The target was the bacterial flagellar protein FlbD.

Target sequence: MIRLTRLNGTEFYLNPELIQSVERTPDTVVTLINDKKLVVRESPEVIRERYIEYRRQISQPLFTNQDR

Starting nanobody, numbered sequentially: QVQLVESGGGLVQAGGSLRLSCAASGSISVIYSKGWYRQAPGKERELVAAIYFSGSTKYADSVKGRFTISRDNAKNTVYLQMNSLKPEDTAVYYCNFRGVETYDDYDRFVDYWGKGTPVTVSS

Folding the sequences together gives this model.
């Protein structure tokens, strides 16, 4: 899950695997795989960074960290 | 009902200046963008300038350096300062506000348009 902020200021968590595209128009519009749109305050670059960090975290062996 | 009221259009000689204003009557919850479009006879309506929620601006190439968009958020007003006007700028200028309606799992754009203000630039 990544944290995002609606244009009205409300925060929410999004499963980033549901993202079809992120566009700068010049404010950010996220298009989901069901073609619904979200207008968010975060830049496309911030969303990209949060997705990369999400992917790093889910690629780590969960039980390897716990066994240490 | 939200209505947009435009002012400042008219006849001006080439090289002159005009300042367009557009104010919203009524309540718009969240505004994604405010902008100006224009339509000359026989042409499609085109974007002239927009100012977005973040304060970022966008201009048509044909007006860059001559036109300046600004806003007054407290008054729900957008302005277009038009300098160094050319006969090619002759058109009906339309004010647009694009609002955002927020639902649980998506957002929707809602556009509001003014009736248009004619601008004529004579040589």
């Amino acid at each position: 899950m990544i944290r995002l902020t609606r244009l009205n200021g409300t925060e929410f968590y999004l499963n980033p695997e549901l993202i079809q595209s992120v566009e700068r128009t010049p404010d950010t519009v996220v298009t989901l795989i069901n073609d619904k749109k979200l207008v968010v305050r975060e830049s496309p670059e911030v969303i990209r960074e949060r997705y990369i960090e999400y992917r790093r975290q889910i690629s780590q062996p969960l039980f390897t960290n716990q066994d240490r | 009902q939200v209505q947009l009221v435009e002012s400042g259009g008219g006849l001006v000689q080439a090289g002159g200046s005009l300042r367009l204003s557009c104010a919203a009557s009524g309540s718009i919850s969240v505004i994604y963008s405010k902008g100006w479009y224009r339509q000359a006879p026989g042409k499609e309506r085109e974007l002239v300038a927009a100012i977005y929620f973040s304060g970022s601006t966008k201009y048509a190439d044909s007006v860059k350096g001559r036109f300046t968009i600004s806003r007054d958020n407290a008054k729900n007003t957008v302005y277009l300062q038009m300098n160094s006007l050319k006969p090619e700028d002759t058109a009906v200028y339309y004010c647009n506000f694009r609002g955002v309606e927020t639902y649980d799992d998506y957002d929707r754009f809602v556009d509001y348009w003014g009736k248009g203000t004619p601008v004529t630039v004579s040589s």

All structures and binding outcomes here were predicted by a model, not measured.

The first mutant was Tyr52Ile+Tyr106Phe. In the starting template, Tyr52 (CDR2) lay against FlbD Thr25 and Pro26, and Tyr106 (CDR3) against FlbD Lys36. The pair was predicted to weaken binding. No reliable pose emerged, so the loss could not be assigned to either site.

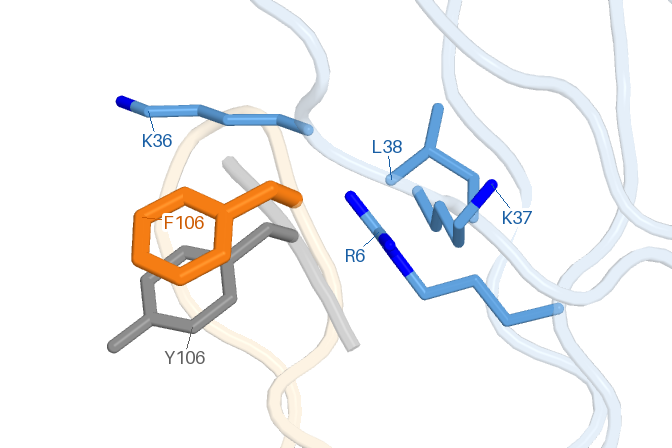
Tyr106Phe near FlbD Lys36, with the old side chain gray, the new one orange and target residues blue. These views use one predicted model apiece and draw its polar contacts as dashes; a bond that most other predictions lack is treated as absent in the text.

Asp107Leu replaced a CDR3 residue that formed a salt bridge with FlbD Arg6, hydrogen-bonded to the backbone of Lys37 and Val39, and packed against Arg6, Leu38 and Val39. This mutant was a poorer predicted binder. Its placement was uncertain, but leucine cannot pair with arginine, so the missing carboxylate was a likely cause.

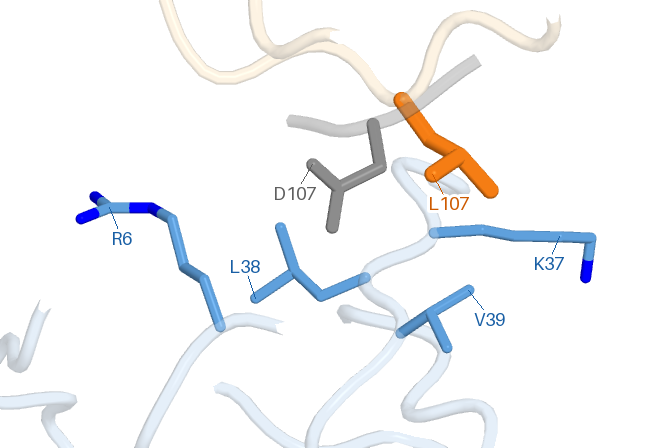
Asp107Leu near FlbD Arg6, Lys37, Leu38 and Val39.

Tyr52His+Phe53Tyr altered neighboring CDR2 rings. Tyr52 touched FlbD Thr25 and Pro26, while Phe53 rested on FlbD Leu7 and made a backbone hydrogen bond to Asp27. The change was expected to hurt, and gave no dependable pose. More polar rings may have been less suited to proline and leucine surfaces.

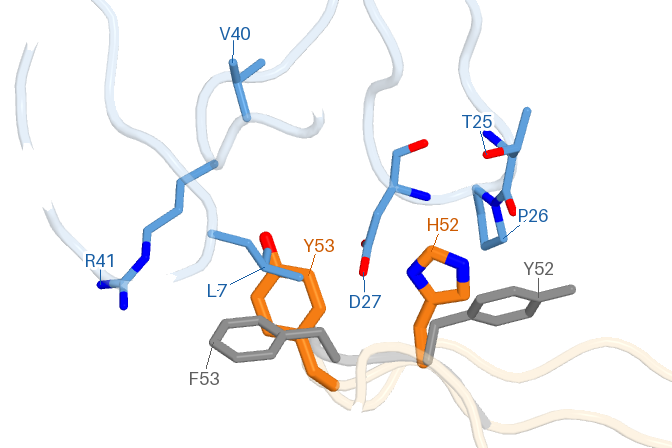
Tyr52His+Phe53Tyr, overlaid on the template's pose, near FlbD Leu7, Pro26 and Asp27.

Tyr106Phe+Asp107Glu changed the residues contacting FlbD Lys36 and Arg6, respectively. By the model, this mutant was less likely to bind, and its pose was unresolved. Glutamate kept the charge but may have been too long, although the missing tyrosine hydroxyl could also have mattered.

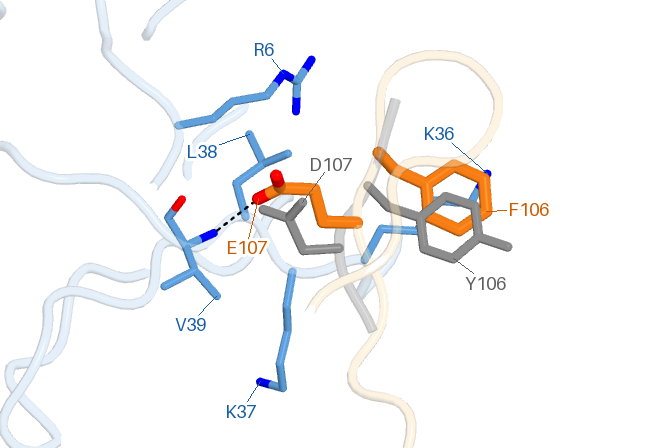
Tyr106Phe+Asp107Glu near FlbD Arg6 and Lys36 to Val39.

In Ser56Asn+Phe109Ala, the original CDR2 serine touched FlbD Pro26 and the CDR3 phenylalanine covered FlbD Val39. The mutations were predicted to weaken binding. The complex could not be modelled reliably; losing the ring's hydrophobic surface was one possible explanation.

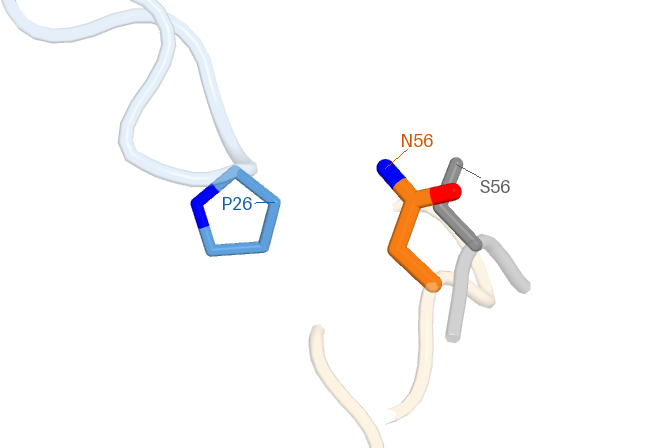
Ser56Asn near FlbD Pro26.

Ser54Asp+Ser56Arg put charges into CDR2, where Ser54 hydrogen-bonded to FlbD Asp27 through both backbone and side chain and Ser56 touched FlbD Pro26. A poorer predicted binder resulted, with no settled pose. The new aspartate may have repelled the target's Asp27, or the arginine may have been too bulky.

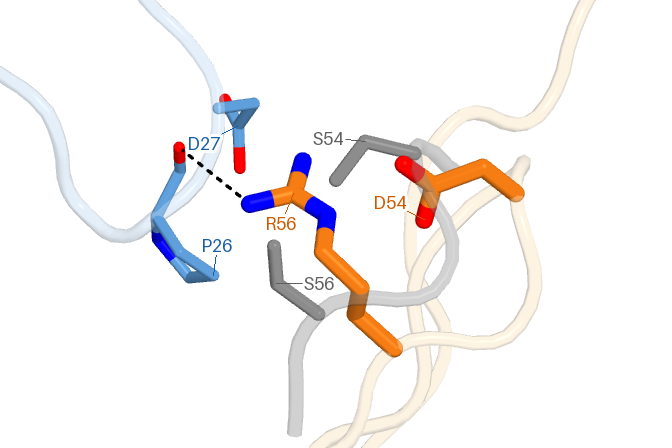
Ser54Asp+Ser56Arg near FlbD Pro26 and Asp27.

Phe53Leu+Tyr106Ala removed the rings lying on FlbD Leu7 and Lys36. This was expected to hurt binding. The pose was unreliable, and reduced packing at either site could have been responsible.

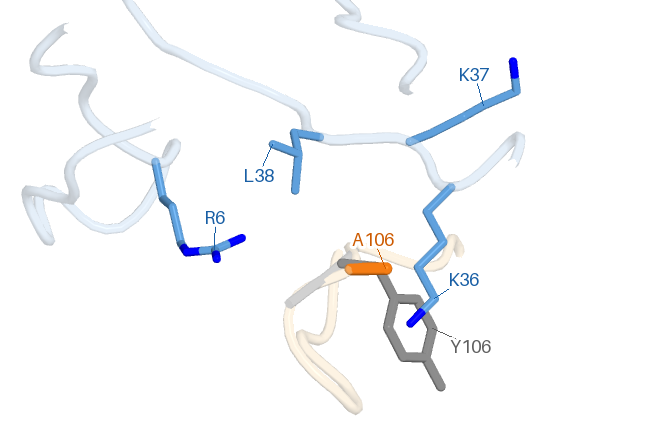
Tyr106Ala near FlbD Arg6 and Lys36.

Phe53Leu was then tested alone, at the position contacting FlbD Leu7 and Asp27. It was predicted to weaken binding and yielded no trustworthy pose. Because leucine is also hydrophobic, the size or flat shape of phenylalanine probably mattered.

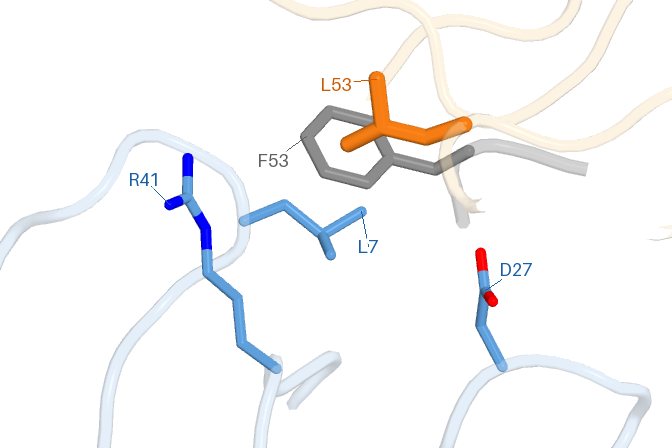
Phe53Leu near FlbD Leu7, Asp27 and Arg41.

Asp104Arg+Asp105Ser replaced two CDR3 acids. Asp104 hydrogen-bonded through its backbone to FlbD Arg6, and Asp105 only grazed FlbD Arg6 and Leu38. The mutant was a better predicted binder and became the template. Arg104 made no consistent contact, while the Ser105 backbone now bonded to FlbD Arg6. The binder's Tyr106 gained a hydrogen bond to FlbD Asn34, and Phe109 reached FlbD Val29. These shifts suggested that the loop had settled differently, though neither mutation could be credited individually.

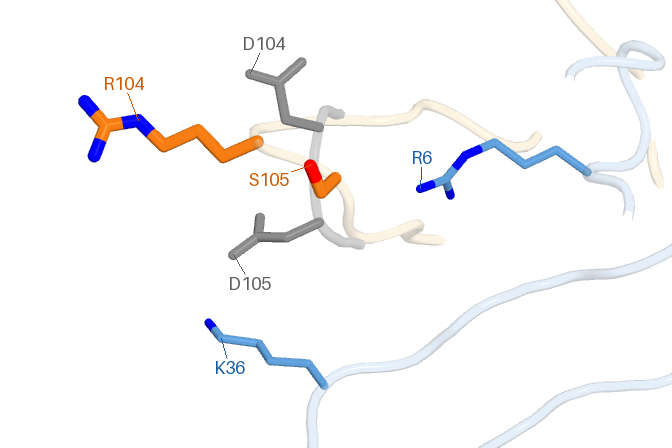
Asp104Arg+Asp105Ser near FlbD Arg6 and Lys36.

Tyr32His+Val100Met involved CDR1 and CDR3. Tyr32 hydrogen-bonded to the backbone and side chain of FlbD Thr25 and packed against Asp27 and Val39; Val100 also touched FlbD Val39. The model rated this mutant far less likely to bind and could not place it reliably. A poorly accommodated histidine or crowding by the longer methionine might have contributed.

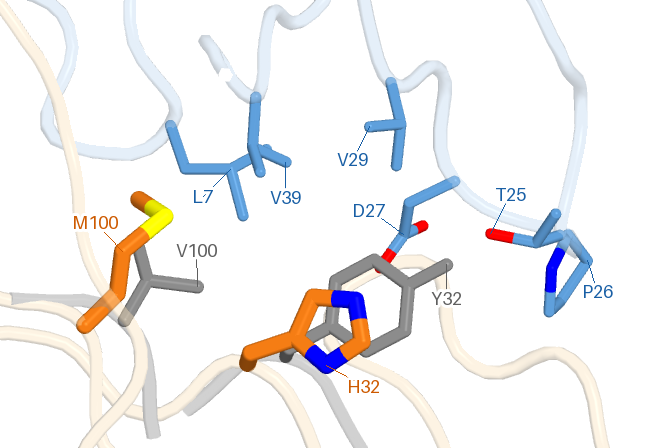
Tyr32His+Val100Met near FlbD Thr25, Asp27 and Val39.

Thr102Tyr+Tyr106Thr exchanged two CDR3 residues. Thr102 brushed FlbD Arg6, whereas Tyr106 packed against FlbD Leu32 and Lys36 and hydrogen-bonded to Asn34. The swap was expected to hurt. With no firm pose, both added bulk at 102 and shortened reach at 106 remained plausible causes.

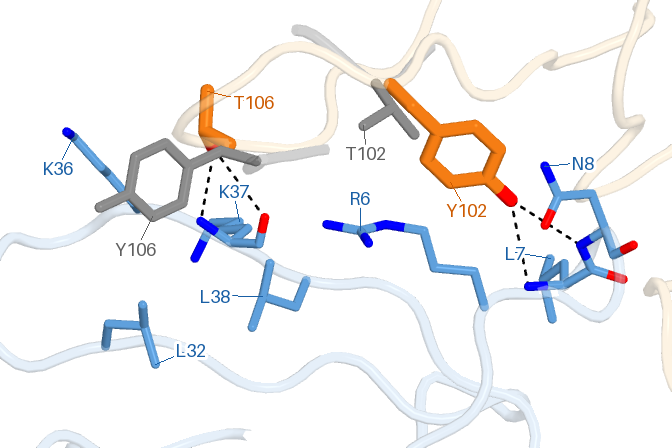
Thr102Tyr+Tyr106Thr near FlbD Arg6, Leu32 and Lys36.

Tyr52Gln+Ser54His replaced the ring on FlbD Pro26 and the serine bonded to FlbD Asp27. It was predicted to weaken binding sharply, and its position on the target was uncertain. Glutamine offered proline no aromatic face, and histidine may not have fitted the serine's space.

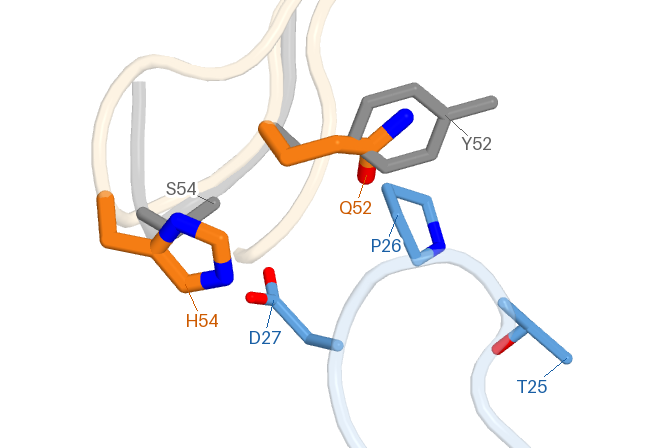
Tyr52Gln+Ser54His, overlaid on the template's pose, near FlbD Thr25 to Asp27.

Tyr52Trp+Phe53Val enlarged the residue on FlbD Pro26 and shrank its neighbor, which now packed against FlbD Leu7 and Arg41 and bonded through its backbone to Asp27. This was a poorer predicted binder, lacking a reliable pose. The result was consistent with a need for phenylalanine at 53, although tryptophan's effect was not isolated.

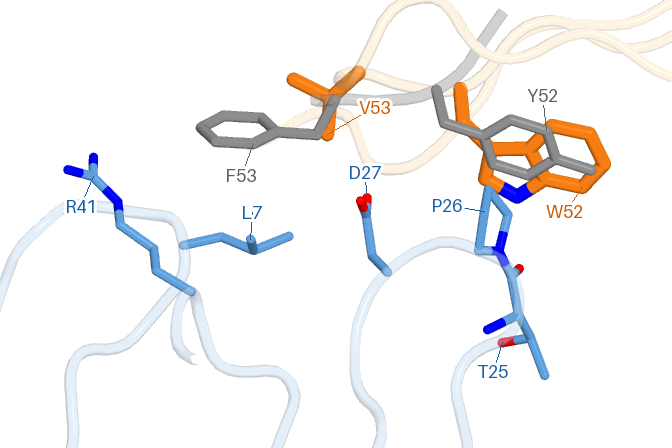
Tyr52Trp+Phe53Val near FlbD Leu7, Pro26 and Arg41.

Tyr32Ala+Lys34Met changed two CDR1 positions. Tyr32 bonded to FlbD Thr25 and touched Asp27 and Val39, while Lys34 had no persistent target contact. The pair was predicted to strengthen binding and was carried forward. Ala32 only skimmed FlbD Leu7 and Asp27, Met34 made no stable contact, and the binder's Phe53 and Ser54 lost their hydrogen bonds to FlbD Asp27. The contacts did not explain the gain, but they indicated that these bonds were dispensable.

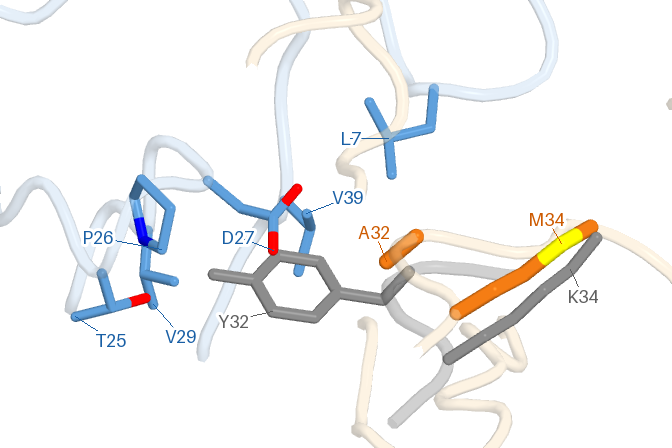
Tyr32Ala+Lys34Met near FlbD Leu7, Thr25 and Asp27.

Phe109Tyr added a hydroxyl to the CDR3 ring lying on FlbD Val29 and Val39. The mutation was expected to help and entered the template. Tyr109 kept both valine contacts and gained a hydrogen bond to FlbD Asp27. The hydroxyl probably supplied a partner for that carboxylate without sacrificing hydrophobic packing.

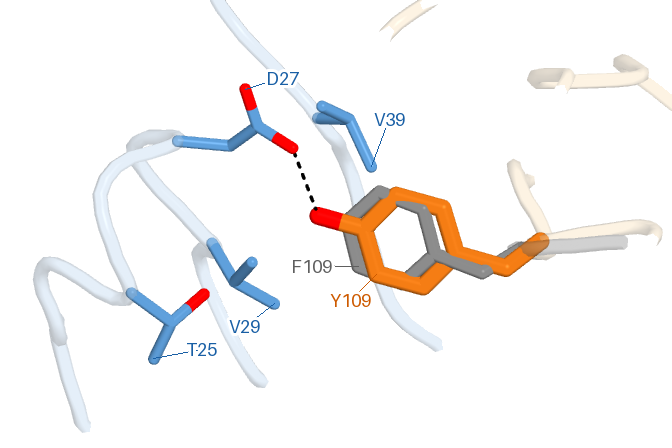
Phe109Tyr near FlbD Asp27, Val29 and Val39.

Tyr106Lys+Asp107Ser replaced the tyrosine contacting FlbD Leu32, Asn34 and Lys36 and the aspartate paired with FlbD Arg6. By the model, binding became much less likely. Ser107 retained the bonds to the backbone of FlbD Lys37 and Val39 and the packing on Leu38 and Val39, but the salt bridge was gone. Lys106 lost the FlbD Leu32 and Asn34 contacts and placed a positive charge beside FlbD Lys36. Both changes probably suited this basic patch poorly.

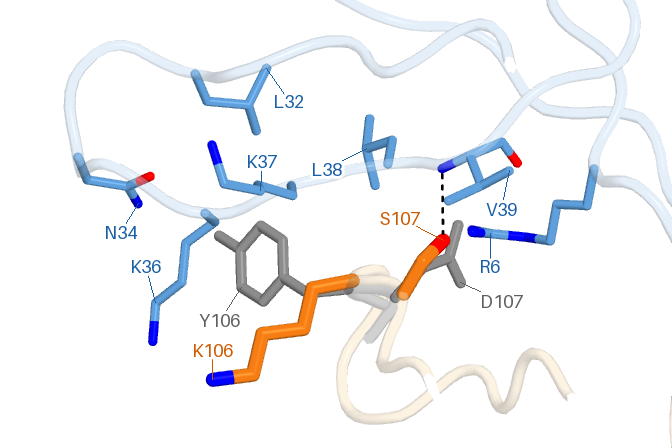
Tyr106Lys+Asp107Ser near FlbD Arg6, Asn34 and Lys36.

Thr102Ser+Ser105Asp trimmed a residue that grazed FlbD Arg6 and restored the original aspartate where serine's backbone bonded to that arginine. The mutant was a better predicted binder and was adopted. Ser102 lightly touched FlbD Arg6 and Asn8, and Asp105 formed a salt bridge with FlbD Lys36. The backbones of binder residues 103, 104 and 106 gained hydrogen bonds to FlbD Arg6, while Val100 lost FlbD Val39 and Tyr106 lost FlbD Leu32 and Asn34. Asp105 had lacked this salt bridge at the start, so its value probably depended on the surrounding loop; neither mutation was tested alone.

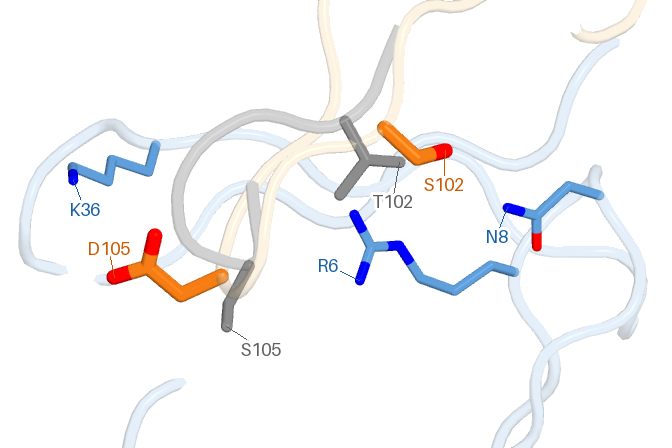
Thr102Ser+Ser105Asp near FlbD Arg6, Asn8 and Lys36.

This mutant was the best overall. It carried Tyr32Ala+Lys34Met+Thr102Ser+Asp104Arg+Phe109Tyr and was a far better predicted binder than the starting nanobody, with a confidently modelled interface.

Final sequence: QVQLVESGGGLVQAGGSLRLSCAASGSISVIASMGWYRQAPGKERELVAAIYFSGSTKYADSVKGRFTISRDNAKNTVYLQMNSLKPEDTAVYYCNFRGVESYRDYDRYVDYWGKGTPVTVSS

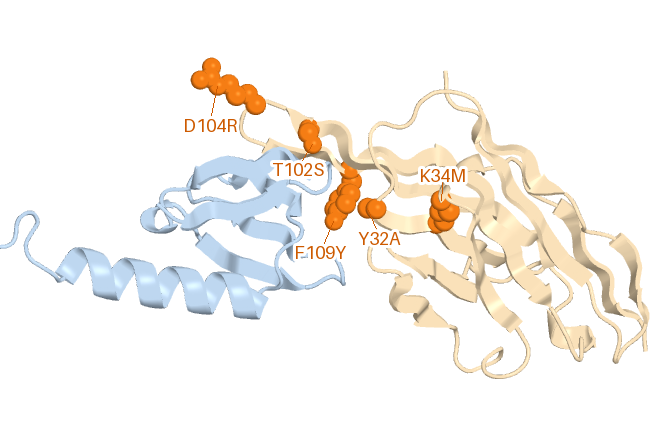
The final complex, with FlbD pale blue, the nanobody pale orange and side chains that differ from the start as orange spheres.

The predictions favored a binder whose CDR3 complemented FlbD's basic strand residues. Asp107 paired with FlbD Arg6 and bonded to the Lys37 and Val39 backbone, Asp105 paired with FlbD Lys36, and the binder's backbone at 103, 104 and 106 held FlbD Arg6. Aromatic side chains were favored around this core: Phe53 on FlbD Leu7 and Arg41, and Tyr109 on FlbD Val39 with its hydroxyl at Asp27. Tyr52 on FlbD Pro26 and Tyr106 on Lys36 also appeared worth keeping, though they were replaced only in double mutants. The binder's Val30 packed against FlbD Leu7 and Asn8 but was never varied, and position 32 did not need a ring when paired with Met34. The predictions argued against replacing Asp107, shrinking Phe53 and, less certainly, introducing large or charged residues at 54 and 56 or a positive charge at 106.